User: What chemical problem does this site on the SCP2 sterol-binding domain-containing protein from an Actinomycetota bacterium pose for a minibinder?

Target: MAKKYDKADRPDMSPEEMYELATNVFLKTVEDKELAQKLQKSNLILRFVYHDEERWGPDVKPELTIDCSKDPIEITTGPCDIKPMITMTMEAFTAHLFWMKELNLMAAITRGQIKAKGPIPKAMRLLPLLKPLYANYRVVLKDMGRDDLLSFPPQ

Starting binder: SRDEADRRILEEKVRKGDAKALGIILELAKRIRMSAEELKRIFERHHGEVSDEVLEQFREFLEEEQ

Modelled complex:
Amino acid sequence: MAKKYDKADRPDMSPEEMYELATNVFLKTVEDKELAQKLQKSNLILRFVYHDEERWGPDVKPELTIDCSKDPIEITTGPCDIKPMITMTMEAFTAHLFWMKELNLMAAITRGQIKAKGPIPKAMRLLPLLKPLYANYRVVLKDMGRDDLLSFPPQ
Amino acid sequence: SRDEADRRILEEKVRKGDAKALGIILELAKRIRMSAEELKRIFERHHGEVSDEVLEQFREFLEEEQ
Repeated sequence: MAKKYDKADRPDMSPEEMYELATNVFLKTVEDKELAQKLQKSNLILRFVYHDEERWGPDVKPELTIDCSKDPIEITTGPCDIKPMITMTMEAFTAHLFWMKELNLMAAITRGQIKAKGPIPKAMRLLPLLKPLYANYRVVLKDMGRDDLLSFPPQ
Repeated sequence: SRDEADRRILEEKVRKGDAKALGIILELAKRIRMSAEELKRIFERHHGEVSDEVLEQFREFLEEEQ
């Protein structure tokens, strides 16, 4: 059971920082040739959409598109015409909890915290590919000087 | 029965294969006390192999301990 905390105490994150964080996590992942090859074998085109209506307003929704069908893997920031196979949409803080392993994925989907769009077989194939990203998330946060995020929620 | 109806709805949503329905599928499975292994078999019947990683995620969600 996670320790009690107040969501209002979560460290601040601007949309620009969200773009930097998400982009660098995937860039670090694809720098590893073995991981990049696994992603390329999936042939998936993924989109992640983040929102924080309270802090960013309803119209600011950083998005990232990762085209694993390309060599090298193509990472596109912001809106684009690439048609994703899977889109994952969530609050920025939900993404933080997920990547910090503080959130059970199936519970989050059931509660509507993470919204998945696309065919079920492709969504199911995505899950094992996400494991290397957990370690990279913490590394990127540290590189960005965000020890405040690394320590939230308190343990 | 209600469980039979919920099971039919669950199987129909799995068969249709739209990930937007994953939350409803998982909620139905929990309500009728479906095992993670049965849910895996239903997904495999319609969509091919379910990885061990996905099965474990089903287990964590469905098999709450007192």

Expert: The binder must cover a greasy surface, including the target's Met106, Ile120 and Met124, while accommodating exposed backbone around Ala116 and the charges of Lys117 and Lys131. All structures and binding outcomes here are computed predictions, not measurements.

User: What does Gly17Leu + Phe58Leu + Phe61Ala do to the binder?

Expert: The mutant is comparable by the score, so the start remains the running best. Loop residue 17 trades a backbone hydrogen bond to target Ile120 for packing against Ile120 and Pro121. The smaller helix 4 side chains largely let go of target Met106, and the pose shifts.

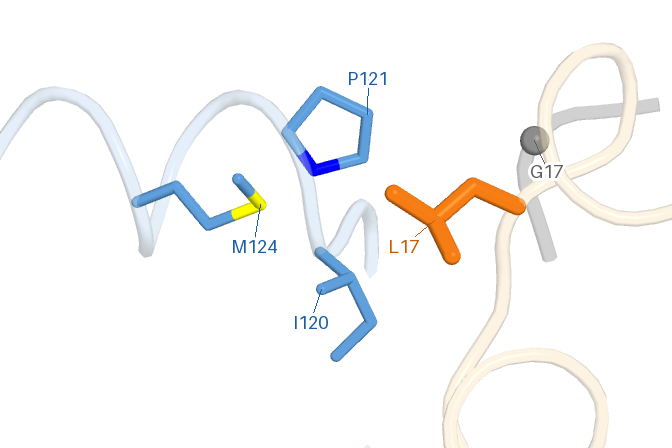
Gly17Leu near target Ile120 and Pro121, with the old binder overlaid on the new pose (old side chain gray, new orange, target residues blue). The close-ups each come from a single predicted structure, whose polar contacts are dashed; the text counts only contacts that most of the models share.

User: And Ala19Tyr?

Expert: It is predicted to bind more weakly. Ala19, in helix 2, nestles against target Ala116, Lys117 and Gly118, hydrogen bonding to Gly118 backbone to backbone. The mutant cannot be placed reliably; perhaps a rigid ring crowds this close approach.

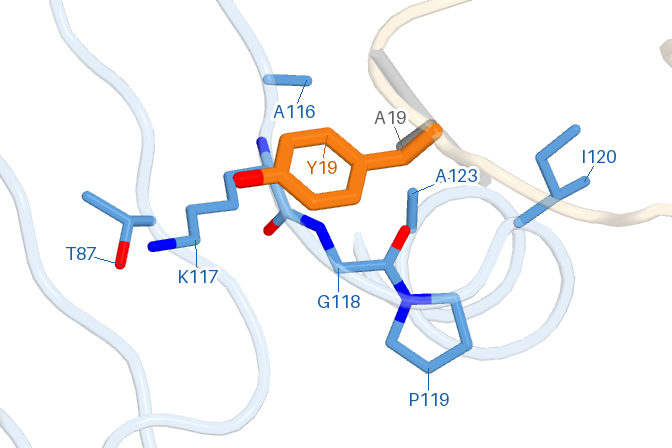
Ala19Tyr overlaid on the earlier pose, near target Ala116, Lys117 and Gly118.

User: What about Asp18Tyr?

Expert: This substitution is predicted to diminish binding. Loop residue Asp18 only grazes target Gly118 and Ile120, and the new pose is uncertain, so contacts offer no explanation.

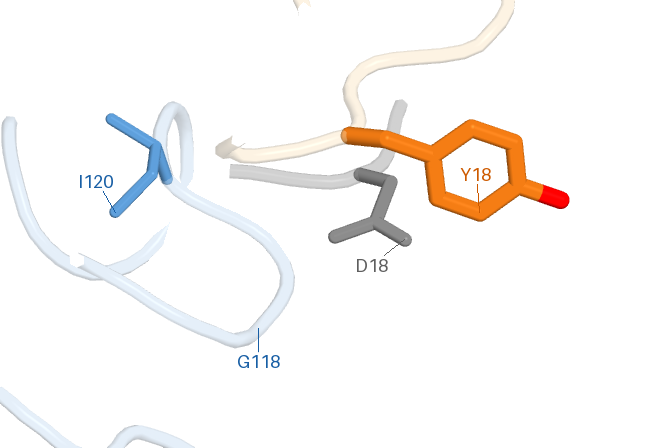
Asp18Tyr beside target Gly118 and Ile120.

User: Gly17Ile + Ala19Tyr + Val54Leu?

Expert: The mutant is inferior by the score, with no dependable pose. Val54, in helix 4, originally meets target Met124 and Leu127. Every substitution adds bulk at a contact, though Ala19Tyr might suffice to explain the loss.

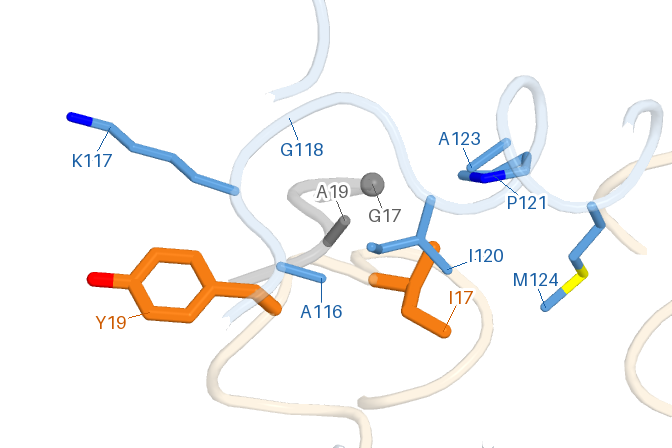
Ala19Tyr and Gly17Ile near target Gly118 and Ile120.

User: How does Ala19Tyr + Lys20Tyr fare?

Expert: It is predicted to bind much more weakly. Lys20, in helix 2, shares a backbone hydrogen bond with target Ala116 and lies against Lys117. Removing that like-charge pairing does not rescue Tyr19, and the binder's placement is unresolved.

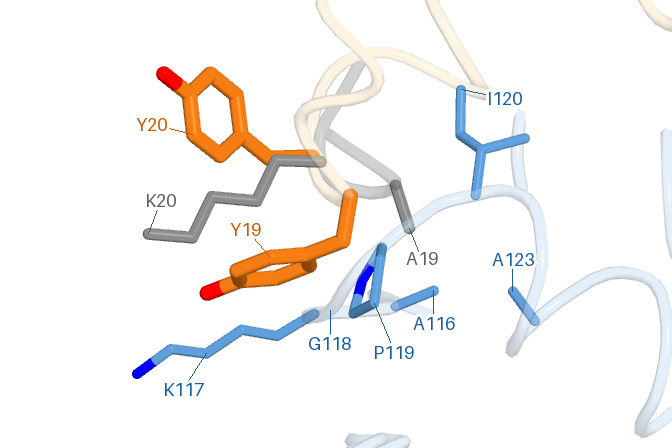
Ala19Tyr + Lys20Tyr overlaid on the earlier pose, near target Ala116 and Lys117.

User: And Gly17Met + Ala19Gln?

Expert: Predicted binding is about unchanged. Met17 rests on target Ile120 and Pro121, and flexible Gln19 on Ala116, Lys117 and Ile120. Binder positions 17, 19 and 20 lose their backbone hydrogen bonds, possibly offsetting the added packing.

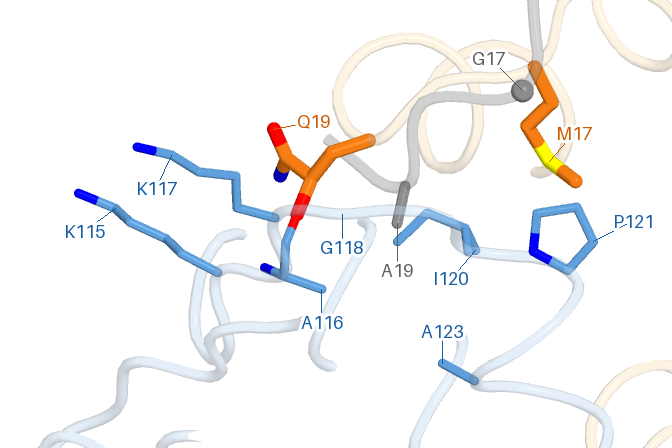
Gly17Met + Ala19Gln near target Ala116, Ile120 and Pro121.

User: What about Leu26Met + Glu53Asp?

Expert: This mutant is predicted to bind much more tightly and becomes the running best. In helix 2, residue 26 keeps target Met106, while binder Leu22 takes over its contact with Ile109. In helix 4, the shorter Asp53 retains the salt bridge to target Lys131 and adds Leu127, and binder Gln57 gains a hydrogen bond to Asn104. Neither substitution can be credited alone.

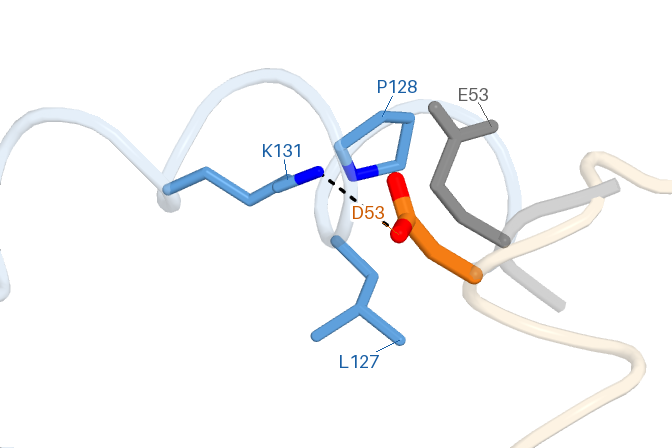
Glu53Asp beside target Leu127, Pro128 and Lys131.

User: Then Asp53Thr?

Expert: It is far inferior by the score and has no trustworthy pose. Neutral threonine cannot replace aspartate's salt bridge to target Lys131, suggesting that the charge matters here.

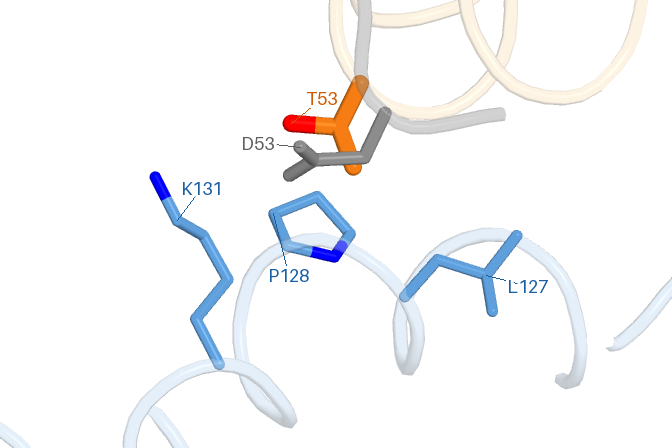
Asp53Thr beside target Pro128 and Lys131.

User: His47Tyr + Gln57Glu + Phe58Leu?

Expert: Together they are predicted to boost binding, and all are carried forward. Tyr47, in helix 3, adds target Met124 to histidine's contacts with Ile120 and Pro121. Glu57 preserves hydrogen bonds to target Asn104 and Leu105, while Leu58 keeps Met106 but leaves Met124. The larger ring at 47 may help, though its effect is not isolated.

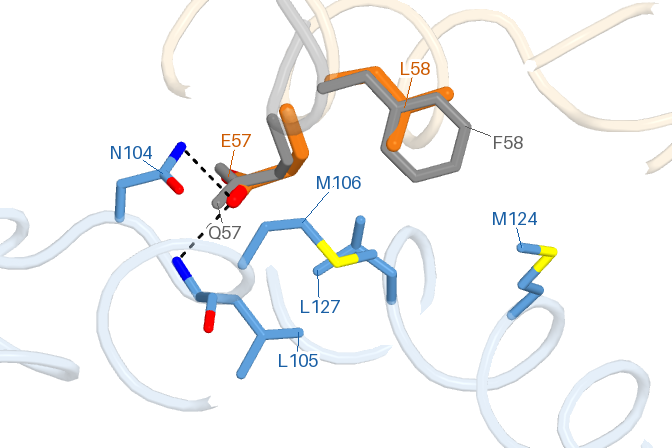
Gln57Glu and Phe58Leu near target Asn104, Met106 and Leu127.

User: What does Lys20Phe + Phe61Tyr do?

Expert: It is predicted to bind more weakly. Phe20 loses the backbone hydrogen bond to target Ala116 and the packing against Lys117. Tyr61 keeps target Ala107 and Thr110 but slips off Met106. Either loss could be responsible.

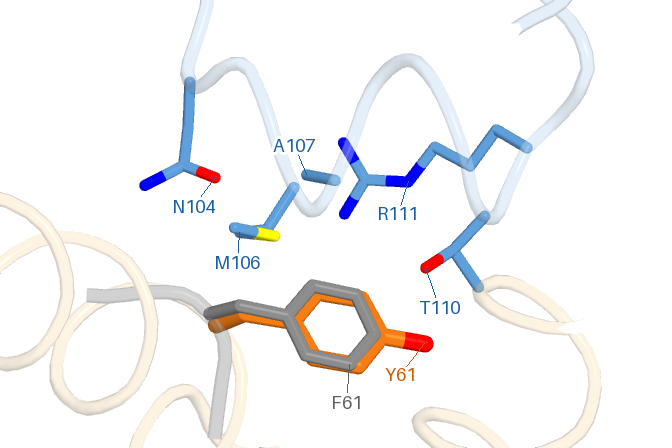
Phe61Tyr near target Met106, Ala107 and Thr110.

User: And Leu22Tyr + Phe61Tyr + Glu64Tyr?

Expert: These are predicted to diminish binding greatly. Tyr22, in helix 2, adds target Met106 to Ile109 and Ile120, but binder residues 26 and 61 lose Met106, perhaps partly through crowding. Loop residue 64 also gives up its salt bridge to target Arg111.

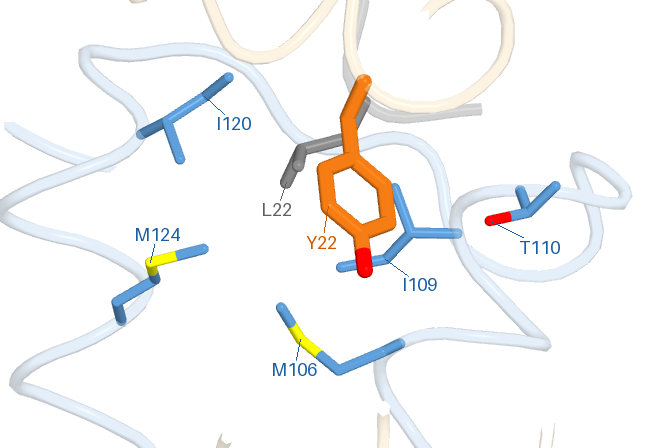
Leu22Tyr among target Met106, Ile109 and Ile120.

User: What about Glu57Lys?

Expert: The mutant is predicted to bind much more weakly, and its pose is unclear. Glu57 hydrogen bonds to target Asn104 and the Leu105 backbone while touching Leu127. A positive charge probably suits neither those polar partners nor the hydrophobic neighbor.

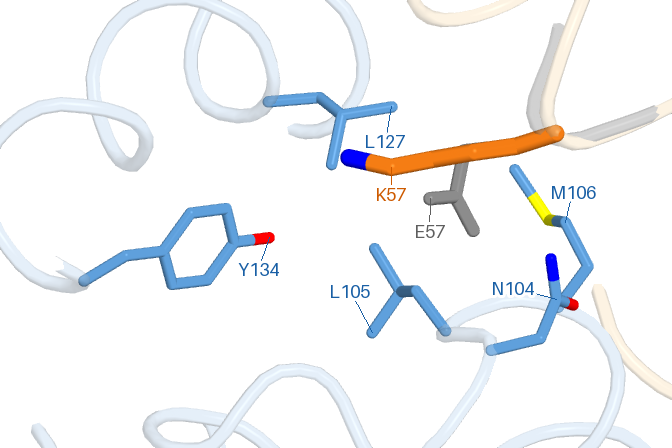
Glu57Lys overlaid on the earlier pose, near target Asn104, Leu105 and Leu127.

User: Lys20Tyr + Leu58Met?

Expert: It is inferior by the score. Met58 meets target Met106 as leucine does, and Tyr20 keeps the backbone hydrogen bond to Ala116. However, binder residues 19 and 20 no longer lean on target Lys117, which may be the cost.

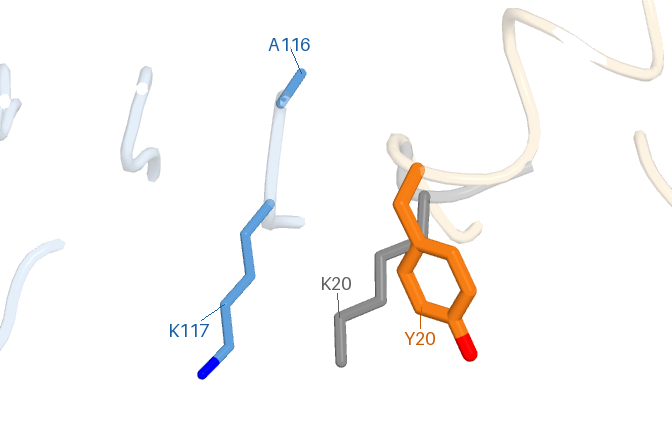
Lys20Tyr beside target Ala116 and Lys117.

User: How does Tyr47Trp + Asp53Leu fare?

Expert: The pair is predicted to diminish binding sharply. Trp47 retains tyrosine's packing and adds a backbone hydrogen bond with target Arg125, but Leu53 forfeits the Lys131 salt bridge. That echoes Asp53Thr, although binder Lys20 also loses its hold on the target strand.

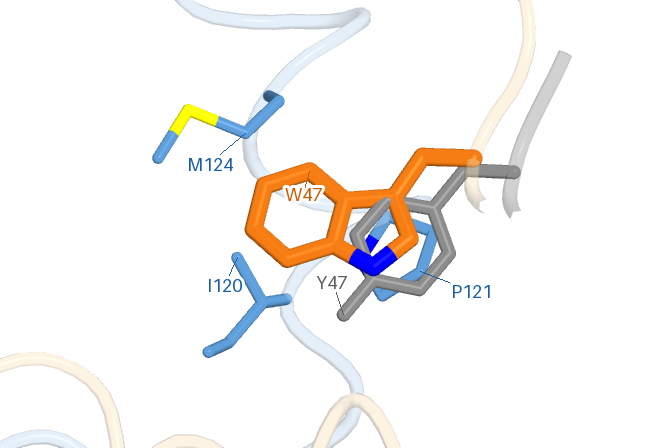
Tyr47Trp near target Ile120, Pro121 and Met124.

User: And Glu27Val + Ser51Asn + Phe61Met?

Expert: This mutant is predicted to bind more weakly. Residue 27, in helix 2, still only brushes target Thr110, while loop residue Asn51 settles against Pro128. Met61 loses Thr110, and binder Met26 and Leu58 leave Met106, so the phenyl ring may support this cluster better.

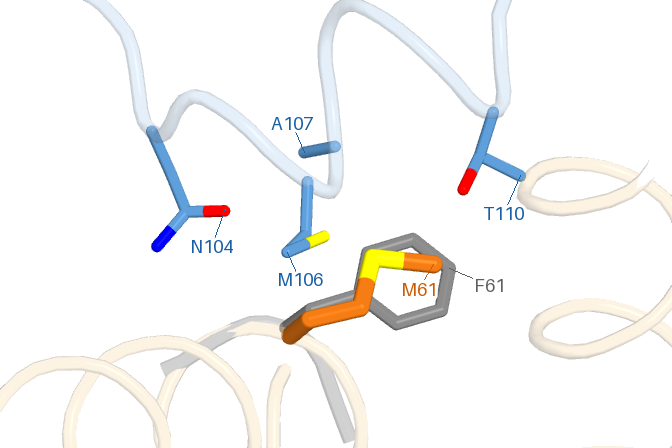
Phe61Met near target Met106, Ala107 and Thr110.

User: What about Glu57Ile?

Expert: It is superior by the score and becomes the running best. Isoleucine exchanges the hydrogen bonds to target Asn104 and Leu105 for packing that extends from Leu127 to Met106 and Pro128, while binder Glu60 gains a salt bridge to Lys131. Covering this nonpolar surface seems worth more than polar bonds that compete with water.

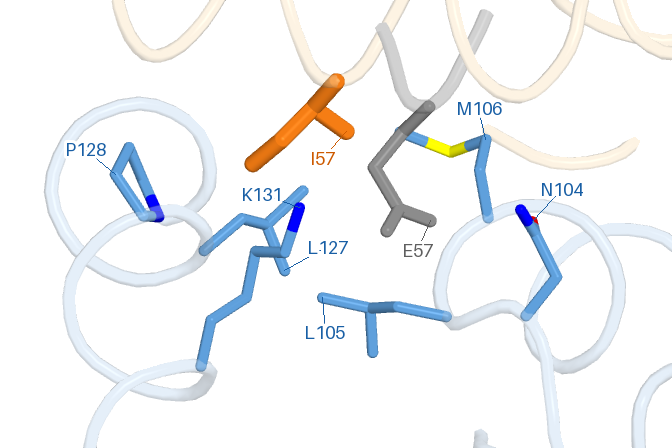
Glu57Ile among target Met106, Leu127 and Pro128.

User: And Val54Lys + Glu64His?

Expert: It is predicted to bind much more weakly. Lys54 keeps target Met124 but loses Pro128, as do binder Asp53 and Ile57. Residue 64 has little contact before or after, so a charge in the hydrophobic patch is the likelier cause.

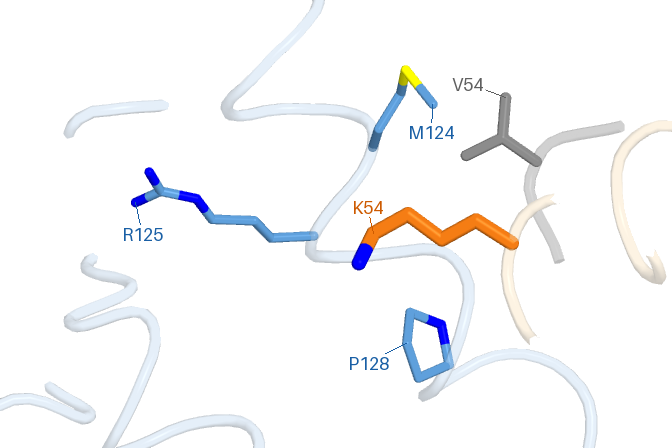
Val54Lys near target Met124, Arg125 and Pro128.

User: Which design is best overall?

Expert: The one carrying Leu26Met + His47Tyr + Glu53Asp + Gln57Ile + Phe58Leu, which is predicted to bind much more tightly than the start.

Final binder: SRDEADRRILEEKVRKGDAKALGIIMELAKRIRMSAEELKRIFERHYGEVSDDVLEILREFLEEEQ

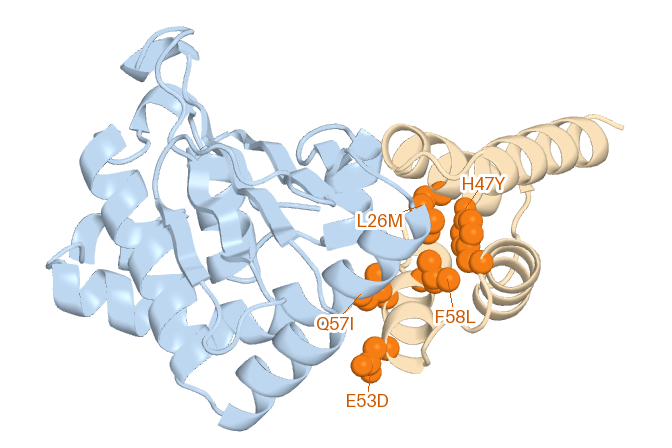
The final complex, with the target pale blue, the binder pale orange and side chains that differ from the start as orange spheres.

User: So what does this target want from a binder?

Expert: The predictions favor a hydrophobic face. Binder Leu22, Phe43 and Tyr47 cover the target's Ile120 and Met124 region, Met26 and Phe61 cover Met106, and aliphatic Val54 and Ile57 span Met124, Leu127 and Pro128. At one edge, small Gly17 and Ala19 hydrogen bond to the target backbone. At the other, acids are favored near target Lys131, whose salt bridge passes from binder Asp53 to Glu60 in the final design.

The predictions disfavor tyrosine at binder position 18 or 19, threonine at 53 and lysine at 57. Combined substitutions also argue, less firmly, against aromatics at 20 or 22, leucine at 53, lysine at 54, and tyrosine or methionine in place of Phe61.